# Reshaping a nanobody against the molybdopterin synthase catalytic subunit

The target is the bacterial molybdopterin synthase catalytic subunit: MIAEITRAKIDGWRFDLRAHPQPQAGAEVVFTGVVRDTEGGRRIGALVYEHYEGMAQKELEKLALGAAERFGILDLRCVHRVGVIPVHEAAIVVLVRSKHRAEGFAAASWFMDRLKEVVPIWKTGSREA

The starting nanobody, numbered sequentially: QVQLVESGGGLVQAGGTLKLSCAASGSGLNFVVRAWYRQAPGKQRELVASIARTGNTYYADSVKGRFTISKDNAENTLYLRMNSLKPEDTAVYYCKAIIQVGGDNYAYWGQGTQVTVSS

Here is the predicted structure of the unmutated complex.
């Protein structure tokens, strides 16, 4: 399991998320959270995210491990970007590897919902287009 | 509208104890994290302690072992018990909450409460 928080651009994620062979995997589920061009009914050029350094990393790591235990998936890898994130750029990328597709989709969905509930990453504002 | 109100500040001698409270108005609040910050005159606001929904806590090095953050979810109340207070703990203390609203997380701040530690 890999869980990382970075200020660096994560589009075209530099980790080869598939570098480790997983011959038992029959499914890969990839979710990318992308910044949209509107926020609160207004057109924007970027979103601004902050986090509690340390705590956010620890909570994210715990959540990744919890997804593996809960759904019996083979692997979960995640990177979340913070700071100023331009429209159309990725804020988060998640890869789930599983034997079959059902647990892969379930784990990805559950992970994203729980991330918003327990990981202290939040929007502080936006920048104009 | 979420409002955070701090109380329990005051004047205390060095070595003393205070307990701060932060009450949040509203029902069904989905707290992600709650925290105490402080701002001394002429200084930037700094994180003192935080507690996640999961119960995990964080403390600034300057307060570890002396301060304890806790929460009472039934009362929507956050606490900071401050023991062994020092003059350098003198500051306005602010409550902050990260709350999930409509699927997104936002920060809310209280108005602050003054803590003064005399030598």
């Amino acid at each position: 399991m890999i869980a990382e928080i970075t200020r660096a651009k994560i589009d075209g994620w530099r980790f080869d998320l598939r570098a480790h062979p997983q011959p038992q995997a029959g499914a890969e589920v990839v979710f990318t959270g992308v910044v949209r061009d509107t926020e609160g009914g207004r057109r924007i050029g970027a979103l601004v995210y902050e986090h509690y350094e340390g705590m956010a990393q620890k909570e994210l790591e715990k959540l990744a491990l919890g997804a593996a235990e809960r759904f019996g998936i083979l692997d979960l890898r995640c990177v979340h970007r913070v700071g100023v994130i331009p429209v159309h750029e990725a804020a988060i990328v998640v890869l789930v590897r599983s034997k079959h597709r059902a647990e892969g989709f379930a784990a990805a969905s559950w992970f994203m919902d729980r991330l918003k509930e327990v990981v202290p990453i939040w929007k502080t504002g936006s920048r104009e287009a | 509208q979420v409002q955070l109100v701090e109380s329990g500040g005051g004047l205390v001698q060095a070595g003393g104890t205070l307990k701060l409270s932060c009450a949040a108005s509203g029902s069904g609040l989905n707290f992600v994290v709650r925290a105490w910050y402080r701002q001394a005159p002429g200084k930037q606001r700094e994180l003192v302690a935080s507690i996640a929904r999961t119960g995990n806590t964080y403390y600034a090095d300057s307060v570890k072992g002396r301060f304890t953050i806790s929460k009472d979810n039934a009362e929507n109340t956050l606490y900071l018990r401050m023991n062994s207070l020092k003059p350098e703990d003198t500051a306005v203390y602010y409550c902050k909450a990260i709350i999930q609203v409509g699927g997104d997380n936002y920060a809310y701040w209280g108005q602050g409460t003054q803590v003064t530690v005399s030598s």

Structures and outcomes are both predictions, with each swap's effect inferred from a computed interface rather than measured.

## V to A at position 32, R to I at position 53

Q: How would binding shift if the binder took on these CDR1 and CDR2 swaps?

A: It is predicted to weaken sharply, so the starting design remains the parent. Binder V32 rests against target E117 and V118, and binder R53 against E117. The variant has no reliable pose, leaving the cause unclear.

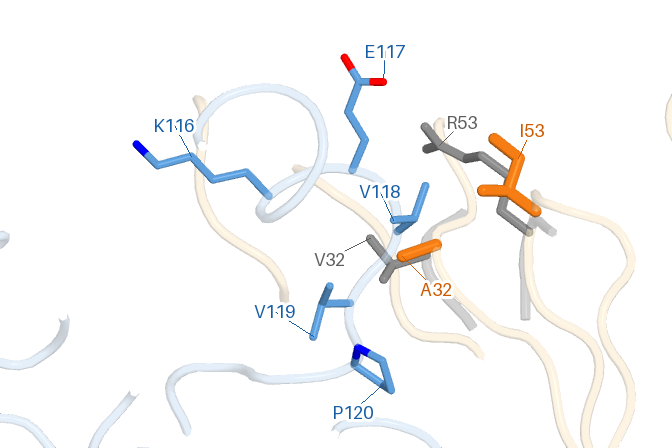
V to A at position 32 and R to I at position 53 near target E117 and V118, with old side chains gray, new ones orange and target residues blue. Each close-up shows one of several predicted models, with close polar atoms joined by dashes; the text follows the consensus of the predictions, so the two can differ.

## G to K at position 103, N to S at position 105

Q: Is this CDR3 pair an upgrade over the parent?

A: No, it is a predicted downgrade. Binder G103 hydrogen-bonds through its backbone to target K116, while binder N105 bonds to the target backbone at K116, I121 and K123. Serine may be too short to replace asparagine, though the variant's placement is uncertain.

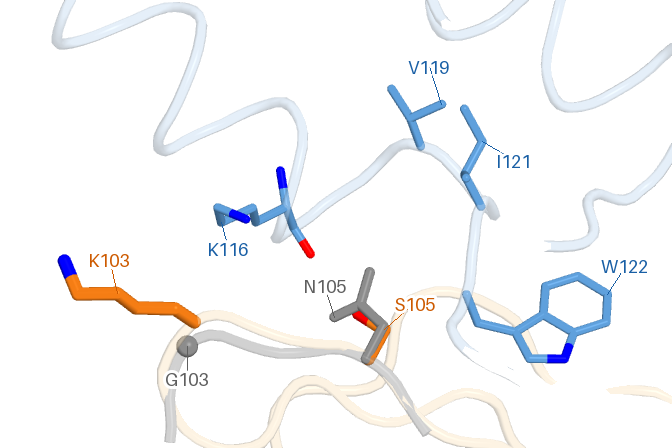
G to K at position 103 and N to S at position 105 near target K116 and I121.

## S to N at position 50, N to Y at position 105

Q: Would you expect these swaps to help the binder engage?

A: No, they are expected to hinder it severely. Binder S50 only grazes target M55, so the likelier problem is a bulky ring displacing binder N105's hydrogen bonds. No dependable pose confirms this.

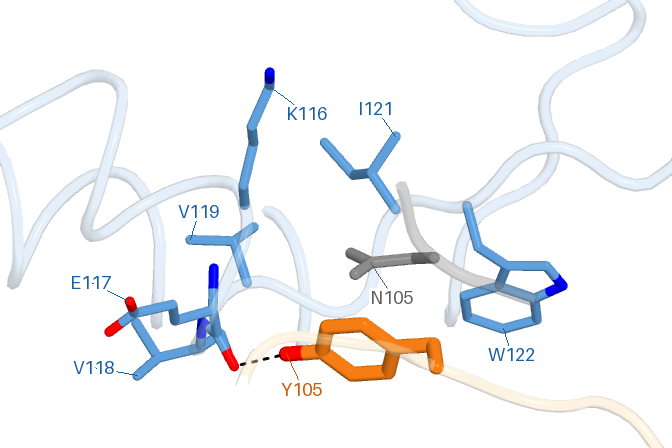
N to Y at position 105 near target K116, I121 and W122.

## F to L at position 31, A to L at position 52, I to L at position 98

Q: With a new leucine in each CDR, would binding get stronger?

A: No, it is predicted to weaken. Parent F31 brushes target E117, while parent A52 and I98 meet target M55 and W122, respectively. The variant cannot be placed confidently, and no single leucine can be blamed.

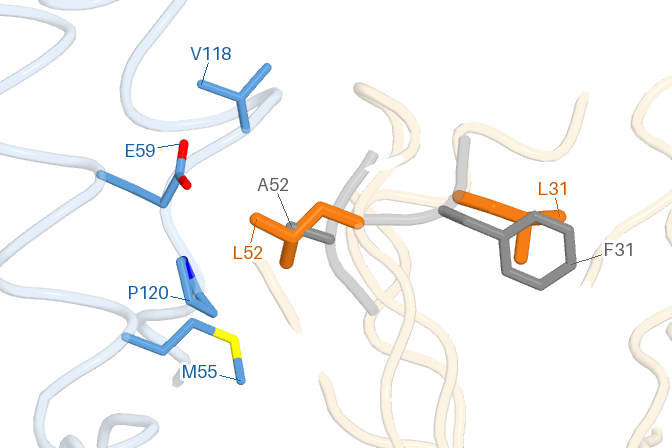
F to L at position 31 and A to L at position 52, with target M55 and V118.

## I to T at position 98, G to E at position 103, N to R at position 105

Q: How would binding respond to this more polar CDR3?

A: Modelled binding falls steeply. Binder I98 and N105 both lie against target W122, so the swaps may spoil that packing along with asparagine's hydrogen bonds. The new contacts are unresolved.

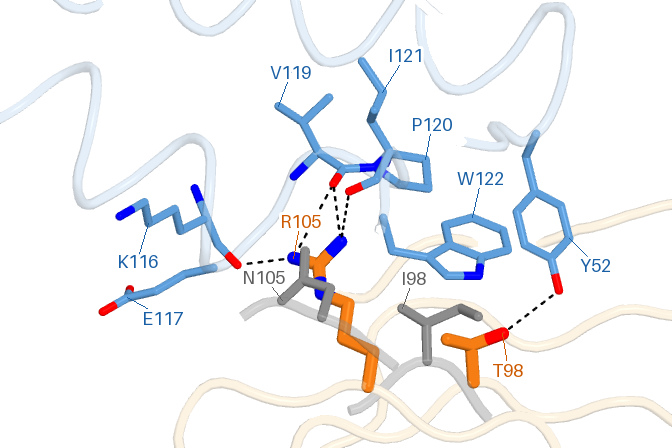
I to T at position 98 and N to R at position 105 near target I121 and W122.

## A to M at position 52, Q to D at position 100

Q: Do these swaps improve on the parent?

A: No, they are a large predicted downgrade, with no trustworthy pose. Binder Q100 skims target K116 and E117, and aspartate might repel the latter. Methionine's effect beside target M55 cannot be separated out.

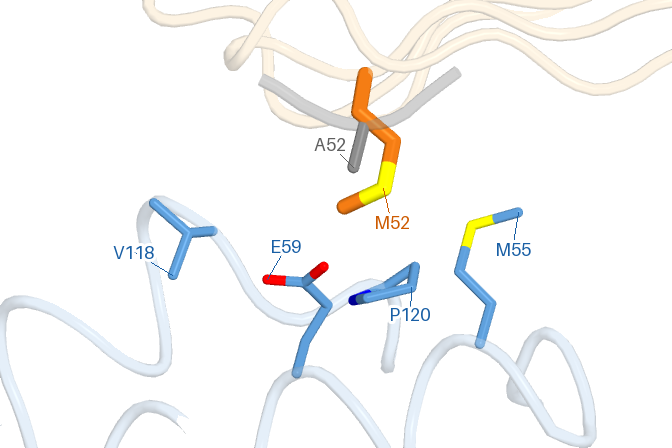
A to M at position 52 near target M55 and P120.

## A to L at position 52, A to P at position 107

Q: Should replacing these two alanines help engagement?

A: Yes, the predicted gain is large, and this variant becomes the parent. Binder L52 keeps alanine's contact with target M55 and also reaches E59 and P120. Binder P107 retains target W122 and adds T124.

Both plausibly fill space that alanine leaves empty, and proline may stiffen CDR3. L52 also appears in the losing leucine trio, so its companions matter, and neither swap earns sole credit.

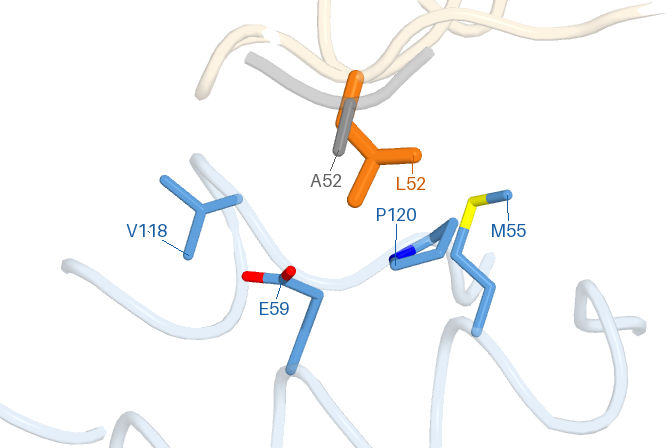
A to L at position 52 near target M55, E59 and P120.

## N to R at position 56, Q to R at position 100

Q: If the binder carried these arginines, would it bind more strongly?

A: No, predicted binding weakens. Binder R56 trades a hydrogen bond to target E59 for a salt bridge, and binder R100 gains one with target E117. However, R56 also approaches the target's positive K62, and repulsion may outweigh those gains.

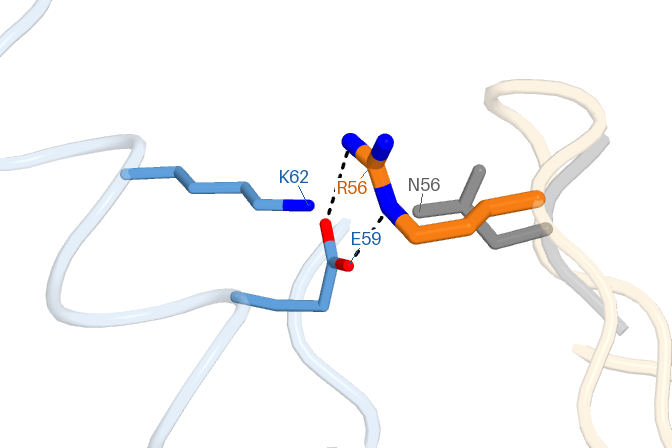
N to R at position 56 near target E59 and K62.

## V to I at position 32, G to N at position 103

Q: How would these larger residues shift binding?

A: It is expected to weaken. Binder I32 touches target E117 and V118 just as valine does, but binder N103 loses glycine's backbone bond to target K116. Binder D104's salt bridge to K116 and binder V33's contact with target P120 also vanish, suggesting that added bulk disturbs neighbours.

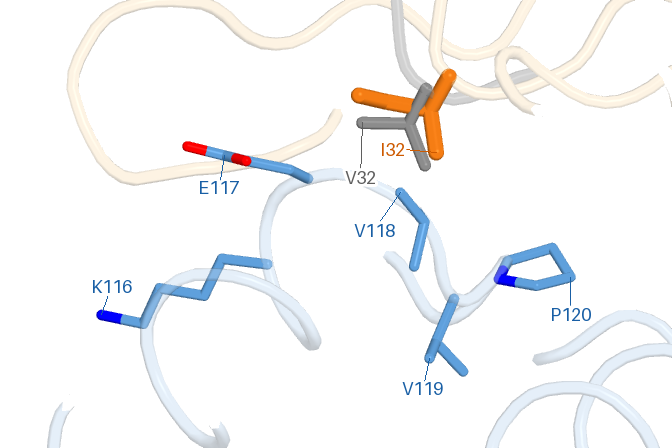
V to I at position 32 near target E117 and V118.

## D to L at position 104, Y to R at position 106

Q: Is this rewrite of CDR3 an upgrade?

A: No, it is a major computed downgrade. Parent D104 forms salt bridges with target K116 and K123, while parent Y106 hydrogen-bonds to target E39 and leans on K123. The variant sits differently, with neither new residue in steady contact, so the original pair probably helps anchor the loop.

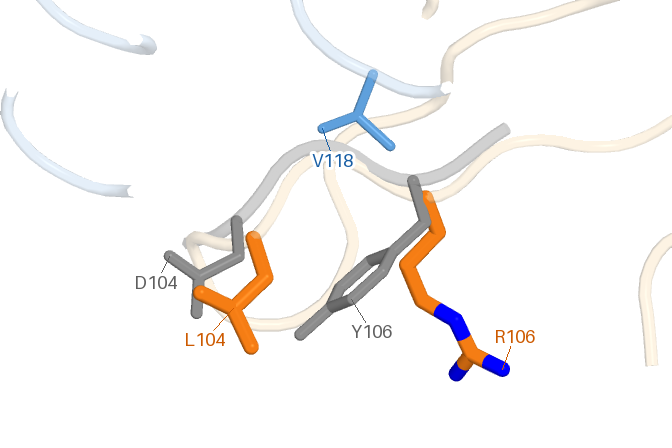
D to L at position 104 and Y to R at position 106, with target V118 and the old binder overlaid on the new pose.

## N to R at position 30, V to A at position 33, Q to L at position 100

Q: Would you expect this trio to aid engagement?

A: Yes, it is predicted to help and becomes the parent. Binder R30 forms a salt bridge with target E117, where asparagine has no steady partner. Binder L100 turns a glancing touch into packing against target K116 and E117, and binder T54 regains a hydrogen bond to target E59.

These gains apparently outweigh two losses: binder A33 keeps target Y52 but gives up P120, and binder G103 loses its backbone bond.

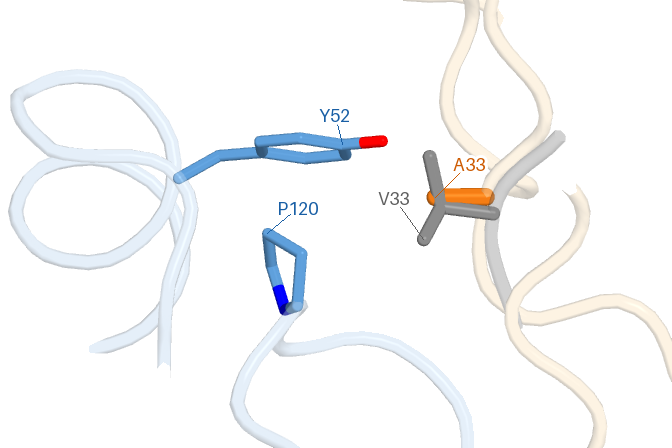
V to A at position 33 near target Y52 and P120.

## F to H at position 31, Y to M at position 58

Q: Would carrying this pair strengthen binding?

A: No, modelled binding stays about level, and the parent is kept. Binder H31 loses only a faint touch on target E117, while binder M58 takes over tyrosine's contact with target M55.

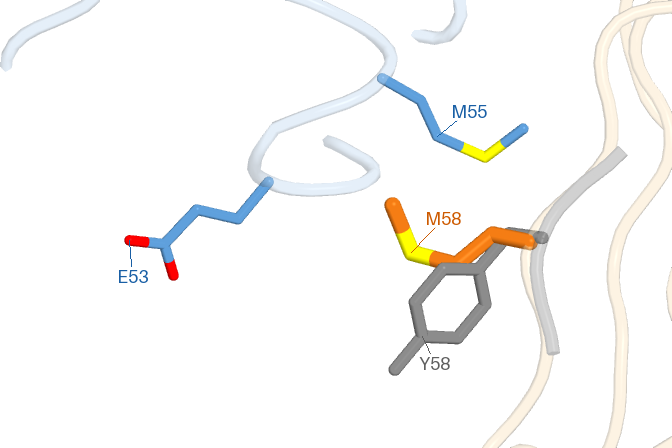
Y to M at position 58 near target E53 and M55.

## S to D at position 50, G to S at position 103

Q: How would binding change with these CDR2 and CDR3 swaps?

A: It is predicted to weaken greatly. Binder D50 presses on target M55, which serine only brushes, and burying a charge there may be costly. Binder S103 restores the backbone bond to target K116, but binder P107 loses target T124.

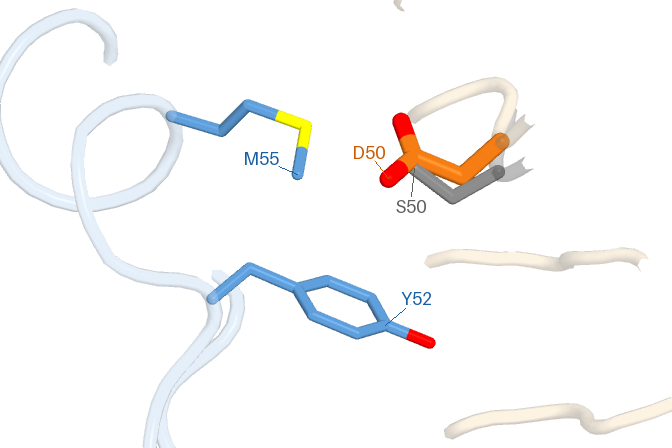
S to D at position 50 near target Y52 and M55.

## Y to H at position 58, Y to F at position 106

Q: Is replacing these tyrosines an upgrade?

A: No, it is a predicted sideways move, so the parent stays. Binder H58 still meets target M55. Binder F106 keeps its ring against target K123 but loses the hydrogen bond to E39, suggesting that the hydroxyl is dispensable.

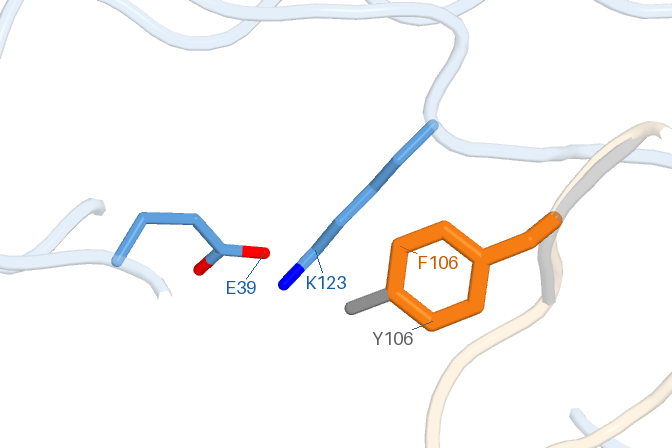
Y to F at position 106 near target E39 and K123.

## N to S at position 56, Y to D at position 58

Q: Should these smaller CDR2 residues help the binder engage?

A: Yes, predicted binding improves, and both are kept. Binder S56 preserves the hydrogen bond to target E59, and binder D58 the contact with target M55. These unchanged contacts do not explain the gain.

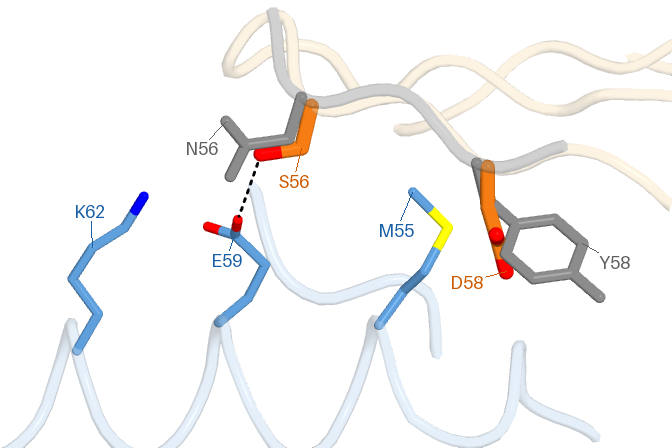
N to S at position 56 and Y to D at position 58 near target M55, E59 and K62.

## What this target wants

The best design, with a confident modelled interface and far better predicted binding than the start, is: QVQLVESGGGLVQAGGTLKLSCAASGSGLRFVARAWYRQAPGKQRELVASILRTGSTDYADSVKGRFTISKDNAENTLYLRMNSLKPEDTAVYYCKAIILVGGDNYPYWGQGTQVTVSS

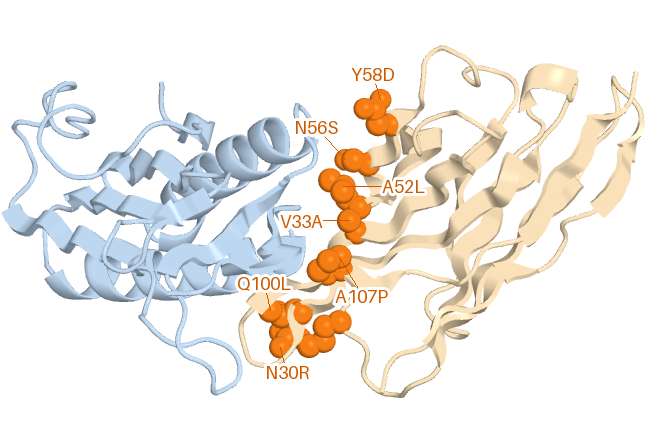
The final complex, with the target pale blue, the binder pale orange and changed side chains as orange spheres.

The predictions favor a CDR3 fitted along the target strand from I121 to T124. Binder N105 bonds to its backbone, and binder K96, I98 and P107 cover target W122. An acid at binder position 104 pairs with target K116 and K123, beside an aromatic ring at binder position 106.

Elsewhere they favor binder leucines at 52, against target M55 and P120, and at 100, against target K116 and E117, with binder R30 and V32 also meeting E117. Small polar residues at binder positions 54 and 56 suit target E59, while binder A33, Y37 and L47 hold target Y52. Binder position 58 tolerates varied chemistry.

They disfavor replacing binder G103 or N105, placing aspartate at 50 or 100, and putting arginine at 56 near target K62. Because every variant combines swaps, these single-position preferences remain inferences.